# Substitutions in a nanobody against a molybdopterin synthase sulfur carrier subunit

The binder covered a hydrophobic face of the target's β-sheet, rimmed by charged side chains and bordered by loops and the C-terminal tail. The target was the molybdopterin synthase sulfur carrier subunit from Betaproteobacteria, and the binder was a 124-residue nanobody.

Target sequence: MKIRILFFASLREQLGTGAEEIELPADVATVSALRAHLKARGGAYAKAFADKSLVRIAVNQEMVSPADAVKQGDEVAFFPPVTGG

Starting nanobody: DVQLVESGGGLVQPGGSLRLSCAYSGSIDYVMSVDWYRQAPGKERELVAGIRNGYEGRADSTNYADSVKGRFTISRDSAKNTVYLQMNSLKPEDTAVYYCNARIISRGFLGPYWGQGTQVTVSS

Predicted complex (target, then binder):
Amino acid sequence: MKIRILFFASLREQLGTGAEEIELPADVATVSALRAHLKARGGAYAKAFADKSLVRIAVNQEMVSPADAVKQGDEVAFFPPVTGG
Amino acid sequence: DVQLVESGGGLVQPGGSLRLSCAYSGSIDYVMSVDWYRQAPGKERELVAGIRNGYEGRADSTNYADSVKGRFTISRDSAKNTVYLQMNSLKPEDTAVYYCNARIISRGFLGPYWGQGTQVTVSS
């Protein structure tokens, strides 16, 4: 399964990239599984996607829940929460 | 806090042209896409045209409903925070309220934002 992932704001800086096309194993088919897959890369990814880190996720420009599906050709955006004002 | 304002609607004869503007303002971190929808009386709201912003070296991409291909053009001016819909060769069937819909990241939320709409009337 091939998807495009986007990283915005402080995540872009922390990870050193704003975008990546990624080939996923067939069993990585949910938002939560994708987050865990990225966390498993270690290094900056393990820190950015630690279980307590607040990271917003959108699939195809819609906010999603951890159980929501990720499919071939999807675009998945990751961005931090920002305190207002 | 994010606001969208449509303008440029009006009354025009068949075969005429109008340019609609969708200006967005407020706490904008990134504009992912802007779509134009229209709704005629008694009909469902329908997608007319969309533009998706490129990111990290990708060009913008556009899409159009079959009924407007070749007559309508969507474009973006990021310096003015505005998306345009150029409507040429207008027909009575294009009569509707036109709405812009933007997918904008603002303060940790990616939401659809809608304008209030602008009326386009194509009539003799």

All structures, gains and losses described here were computed rather than measured. Each candidate was built on and compared with the template, the best design up to that point. Numbering is sequential along each chain, and residues are the binder's unless marked as the target's.

## Y30I and R103V

The Y30I/R103V variant was predicted to bind far worse. In the template, CDR1's Tyr30 lay against target Phe8, and CDR3's Arg103 against target Gln61. The candidate could not be placed reliably, so its contacts were unknown, but both shorter, branched side chains may have fallen short of their partners.

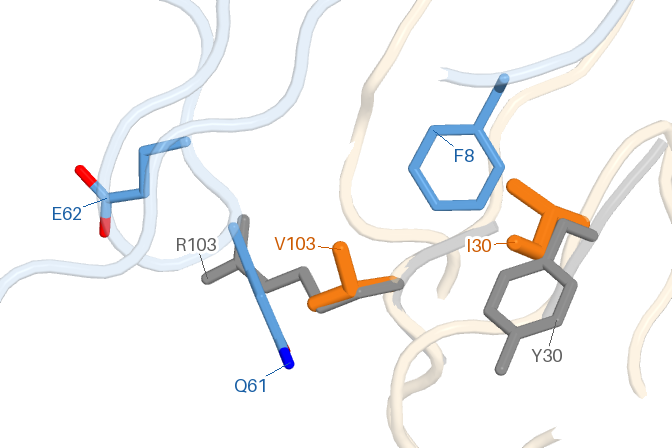
Y30I and R103V, overlaid on the template's pose near target Phe8, Gln61 and Glu62, with old side chains gray, new ones orange and target residues blue. Only one of the repeated predictions is pictured each time, with dashes for its possible hydrogen bonds; some don't hold up in repeat predictions, and the text doesn't count them.

## Y30W and I105W

For Y30W with I105W, the computed verdict was strongly unfavorable. Tyr30 and CDR3's Ile105 had shared target Phe8, with Ile105 also touching target Phe79. No dependable complex emerged; two bulky indoles may have overcrowded this aromatic patch.

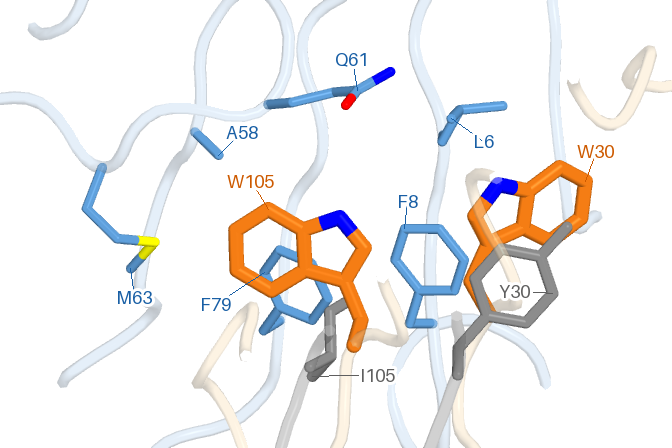
Y30W and I105W near target Leu6, Phe8 and Phe79.

## E56D and R58L

Introducing E56D and R58L weakened predicted binding sharply, leaving the binder's position uncertain. In CDR2, Glu56 had formed a salt bridge with target Arg12, and Arg58 with target Glu21. Aspartate keeps the charge but shortens the reach, while leucine cannot pair with an acid. Any relief from removing the positive charge beside target Arg4 apparently did not compensate.

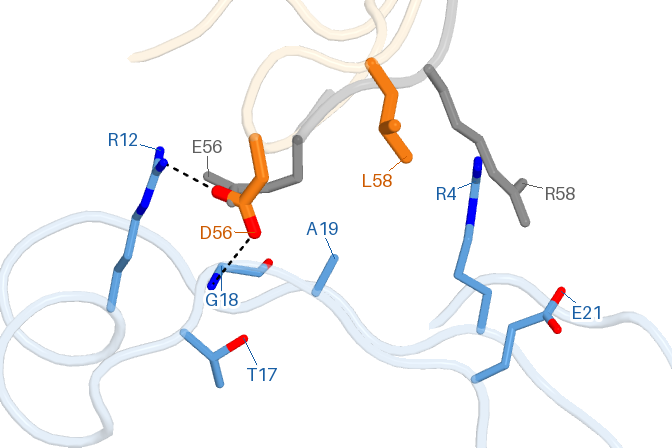
E56D and R58L near target Arg4, Arg12 and Glu21.

## S33A and R52I

The S33A/R52I variant fared much worse in the prediction. CDR1's Ser33 had hydrogen-bonded to target Gln61, and CDR2's Arg52 had paired with target Glu75. Neither nonpolar replacement can make such bonds, which may explain why no clear binding mode was found.

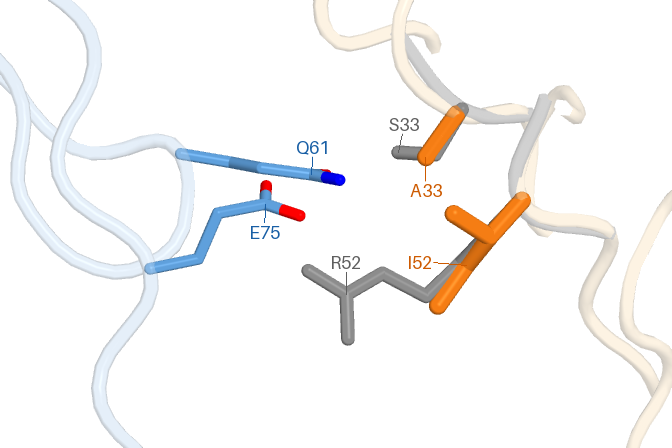
S33A and R52I, overlaid on the template's pose near target Gln61 and Glu75.

## R58V and R103N

R58V with R103N was judged highly unfavorable for predicted binding. Valine could not sustain Arg58's bridge to target Glu21, and asparagine offered less length to lay along target Gln61. Either loss might account for the unresolved complex.

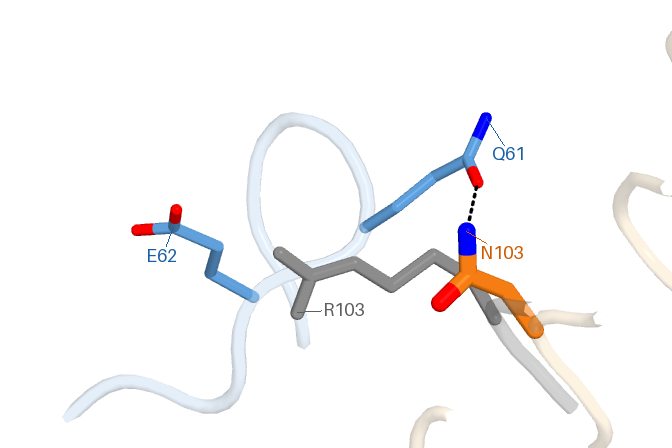
R103N near target Gln61 and Glu62.

## E56R and R103G

With E56R and R103G introduced, modelled binding fell steeply. The first put a positive charge where Glu56 had paired with target Arg12, and the second removed a side chain resting on target Gln61. Repulsion was a plausible cause, though no trustworthy structure was available to show it.

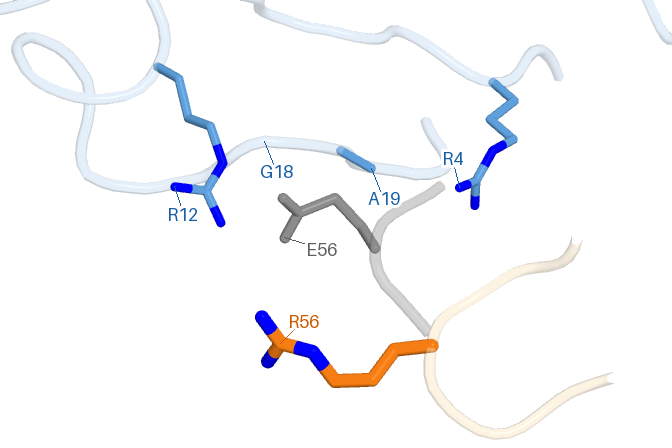
E56R, overlaid on the template's pose near target Arg4, Arg12, Gly18 and Ala19.

## M32F and F109Q

The M32F/F109Q variant was predicted to bind worse. CDR1's Met32 had touched target Gln61, and Phe32 additionally reached target Phe8 and Ala77. In CDR3, Phe109 had only grazed target Met63 and Phe79, and Gln109 was similarly peripheral, near target Arg56 and Phe79. Meanwhile, Leu110 lost contact with target Phe79. Extra packing in one loop may have come at another's expense.

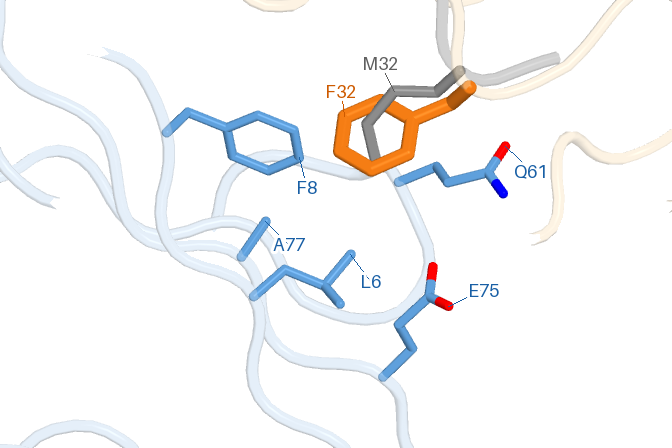
M32F near target Phe8, Gln61 and Ala77.

## S33D and Y55Q

The computed call on S33D with Y55Q was strongly unfavorable, and the binder had no well-defined placement. CDR2's Tyr55 had covered target Leu6, Phe8 and Gly18, a surface that polar glutamine would probably suit poorly. Asp33 also brought a negative charge to where serine had bonded with target Gln61.

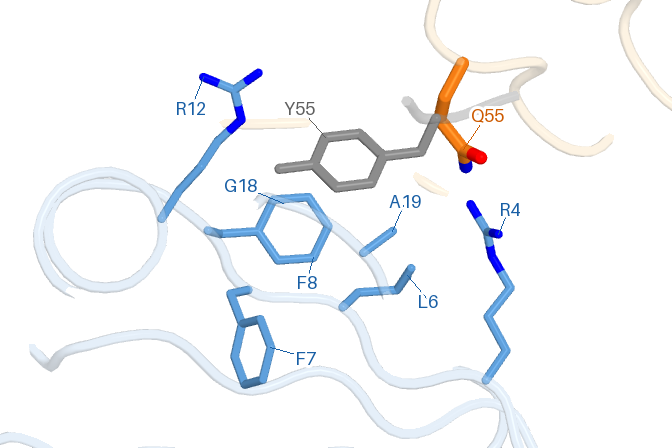
Y55Q, overlaid on the template's pose near target Leu6, Phe8 and Gly18.

## Y55F and R107G

Introducing Y55F and R107G improved predicted binding, and this candidate became the template. Phe55 gave up tyrosine's hydrogen bond to the backbone of target Phe7 and its contact with target Gly18. It still packed on target Leu6 and Phe8 and kept its backbone bond to target Arg4, suggesting that the ring mattered more than the hydroxyl. In CDR3, Arg107 had brushed target Val82 and Gly84, and Gly107 just skimmed target Pro81 and Thr83.

Elsewhere, Tyr30 gained a hydrogen bond to the backbone of target Ala9, Met32 reached target Phe8, and Gly54 made a backbone bond to target Arg4. The loops may have settled more closely, but neither substitution could be credited alone.

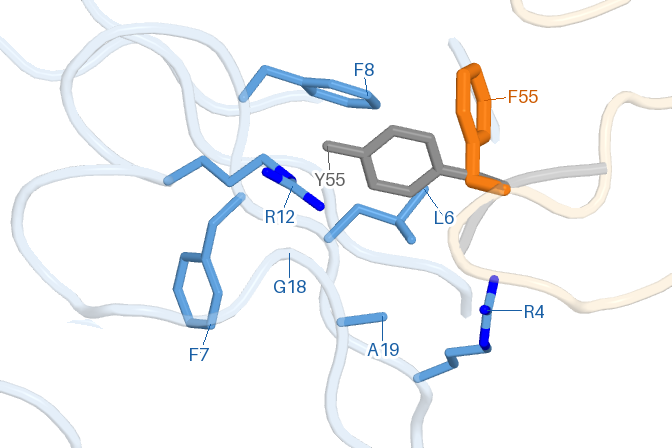
Y55F near target Arg4, Leu6, Phe7 and Phe8.

## M32F and G108S

The M32F/G108S variant came out far worse in predicted binding, without a credible arrangement. Met32 had touched target Phe8 and Gln61, while CDR3's Gly108 made backbone hydrogen bonds to target Arg56 and Thr83. Glycine allows close approaches and unusual backbone angles, so even serine may have been disruptive. Phe32 had also appeared in an earlier setback.

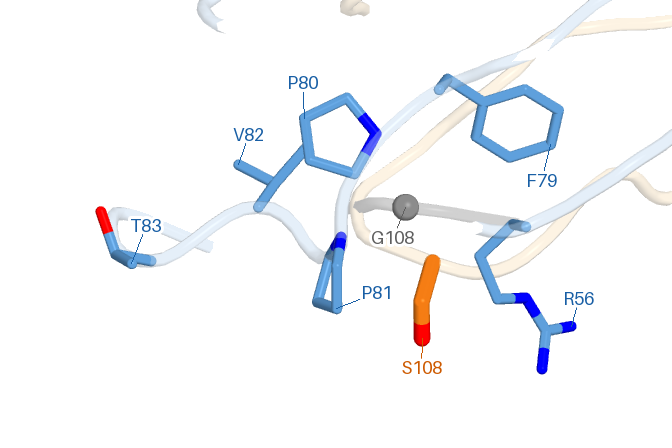
G108S near target Arg56, Phe79 and Thr83.

## D29Q and G54W

D29Q with G54W was rated very unfavorable for modelled binding. CDR1's Asp29 had hydrogen-bonded to target Thr83 and the backbone of target Gly84, and CDR2's Gly54 to target Arg4. The new geometry was undetermined, but glutamine's extra length or tryptophan's bulk could have disturbed these bonds.

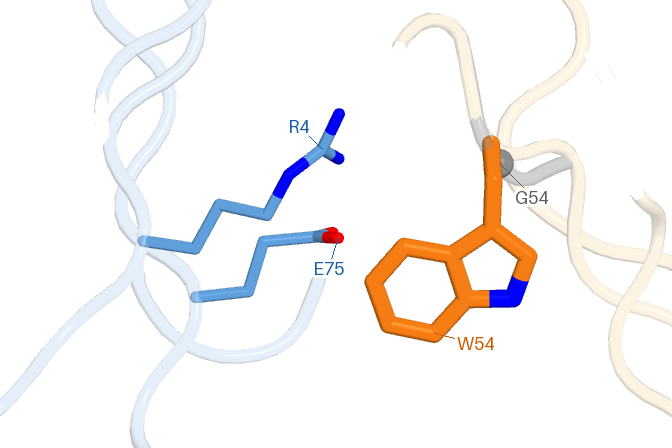
G54W, overlaid on the template's pose near target Arg4 and Glu75.

## Y30Q and L110H

Once Y30Q and L110H were introduced, predicted binding dropped greatly and the pose became unreliable. Tyr30 had rested on target Phe8 and Ala9, and Leu110 on target Gln61, Met63 and Phe79. Both replacements were more polar and probably matched these largely hydrophobic surfaces less well.

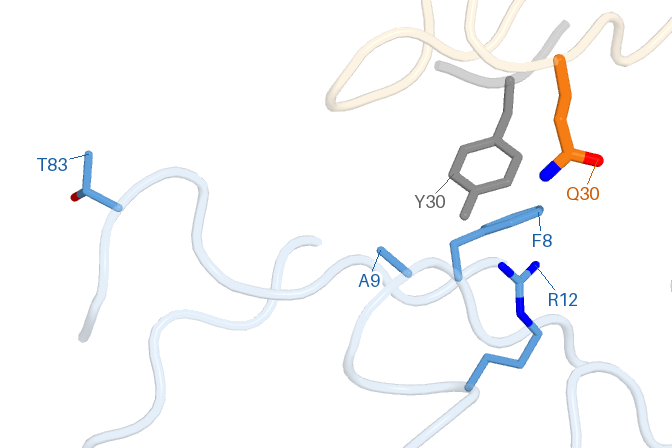
Y30Q near target Phe8, Ala9 and Arg12.

## G54W and G107I

The G54W/G107I variant was expected to bind much worse and could not be positioned with confidence. Tryptophan again replaced the glycine bonded to target Arg4, making crowding there a suspect. Gly107 had barely met target Pro81 and Thr83, so its contacts said little about isoleucine's effect.

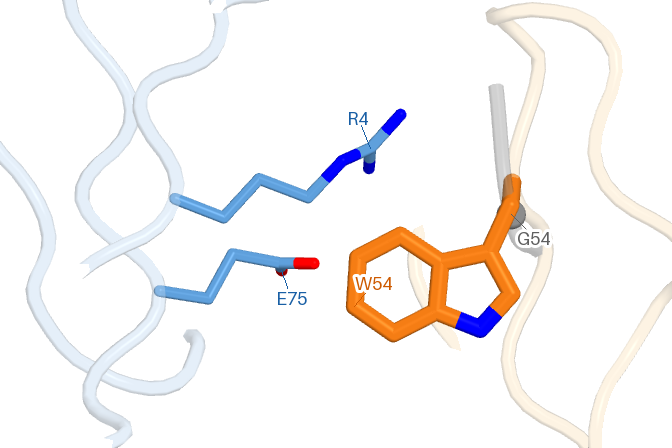
G54W, overlaid on the template's pose beside target Arg4 and Glu75.

## I105V and G107M

For I105V with G107M, the predicted effect was severely unfavorable, with no convincing complex. Ile105 had packed against target Phe8, Phe79 and Thr83, and the smaller valine may have left a gap. Methionine added a hydrophobic chain beside the target's tail, where glycine had made little contact.

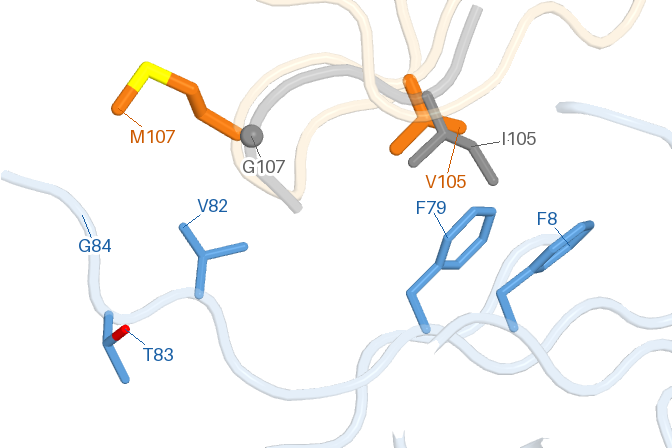
I105V and G107M near target Phe8, Phe79 and Thr83.

## S33K and G107D

Introducing S33K and G107D strengthened predicted binding, and this candidate became the template. Lys33 packed against target Gln61 in place of serine's hydrogen bond, so that bond appeared dispensable. Asp107 turned a glancing contact into a backbone hydrogen bond with target Thr83, and Leu110 gained contact with target Glu62. A better-seated CDR3 may have helped, although the two substitutions were not tested separately.

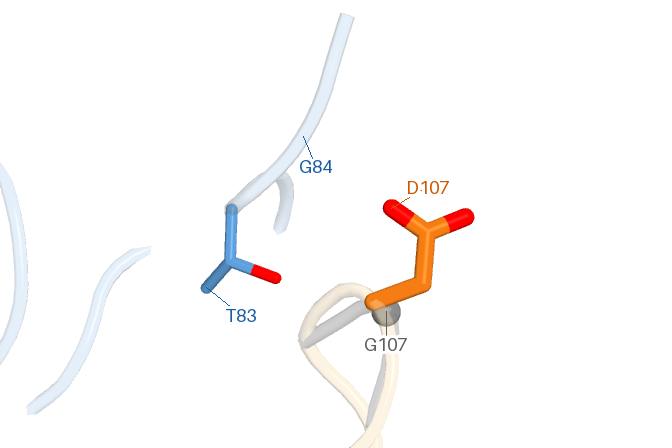
G107D near target Thr83 and Gly84.

## I105F and G108F

The I105F/G108F variant was computed to bind far worse. Ile105 had fitted against target Phe8 and Phe79, while Gly108 bonded through its backbone to target Arg56 and Thr83. The placement was too uncertain to inspect, but two added rings may have pushed CDR3 away.

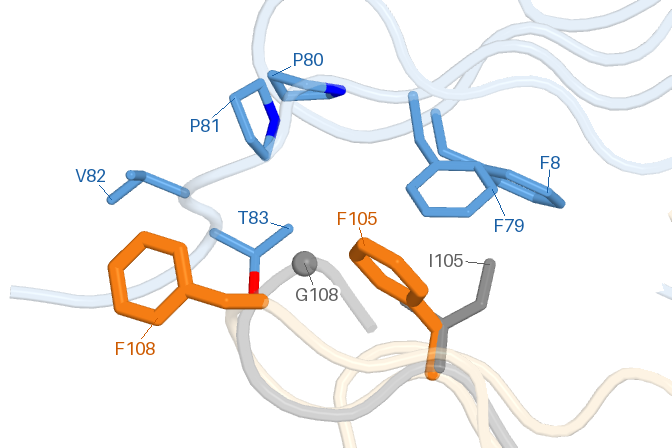
I105F and G108F, overlaid on the template's pose near target Phe8, Phe79 and Thr83.

## E56G and G108D

E56G with G108D drew a strongly unfavorable prediction and gave no settled pose. Gly56 could keep neither the salt bridge to target Arg12 nor side-chain packing on target Gly18 and Ala19. Asp108 might have paired with target Arg56, but any such benefit apparently did not offset the loss of Glu56 and the compact glycine.

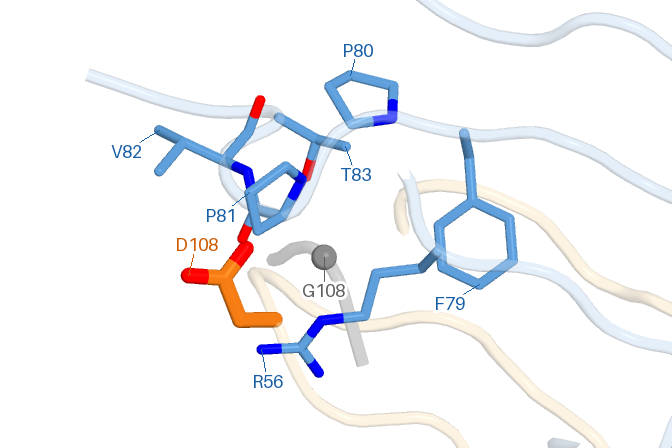
G108D, overlaid on the template's pose near target Arg56, Phe79 and Thr83.

## The resulting design and the target's preferences

The best design carried S33K, Y55F and R107D, the last reached by way of glycine. It was predicted to bind far better than the starting nanobody, with a confidently modelled interface.

Final sequence: DVQLVESGGGLVQPGGSLRLSCAYSGSIDYVMKVDWYRQAPGKERELVAGIRNGFEGRADSTNYADSVKGRFTISRDSAKNTVYLQMNSLKPEDTAVYYCNARIISDGFLGPYWGQGTQVTVSS

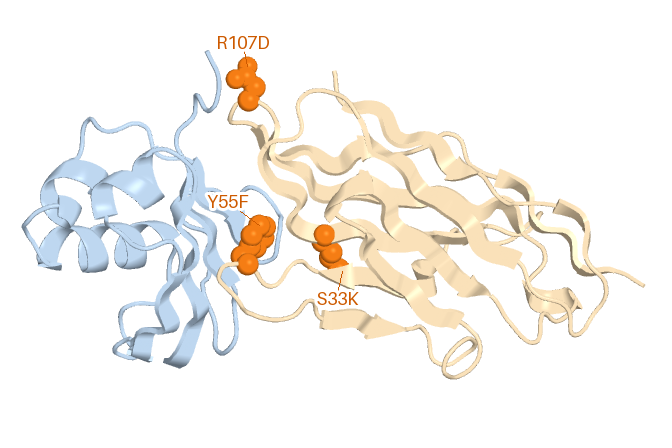
The final complex, with the target pale blue, the binder pale orange and side chains differing from the start as orange spheres.

Because substitutions came in pairs, the preferences at individual positions remained inferences. The predictions favored closely fitted hydrophobic side chains around target Leu6, Phe8 and Phe79: aromatic Tyr30 and Phe55, flexible Met32 and branched Ile105, with Leu110 nearby on target Met63. At the rim, they favored long, complementary charges, pairing Arg52 with target Glu75, Glu56 with target Arg12 and Arg58 with target Glu21. Long Lys33 and Arg103 suited target Gln61, while Asp29 and the backbone of Asp107 held target Thr83.

The predictions also favored keeping glycine at 54 and 108, where the backbone itself bonded to the target. They argued against resizing Ile105, adding hydrophobic bulk at 32 or 107, putting glutamine or histidine in place of the main hydrophobic contacts, and shortening, neutralizing or reversing the salt-bridging side chains.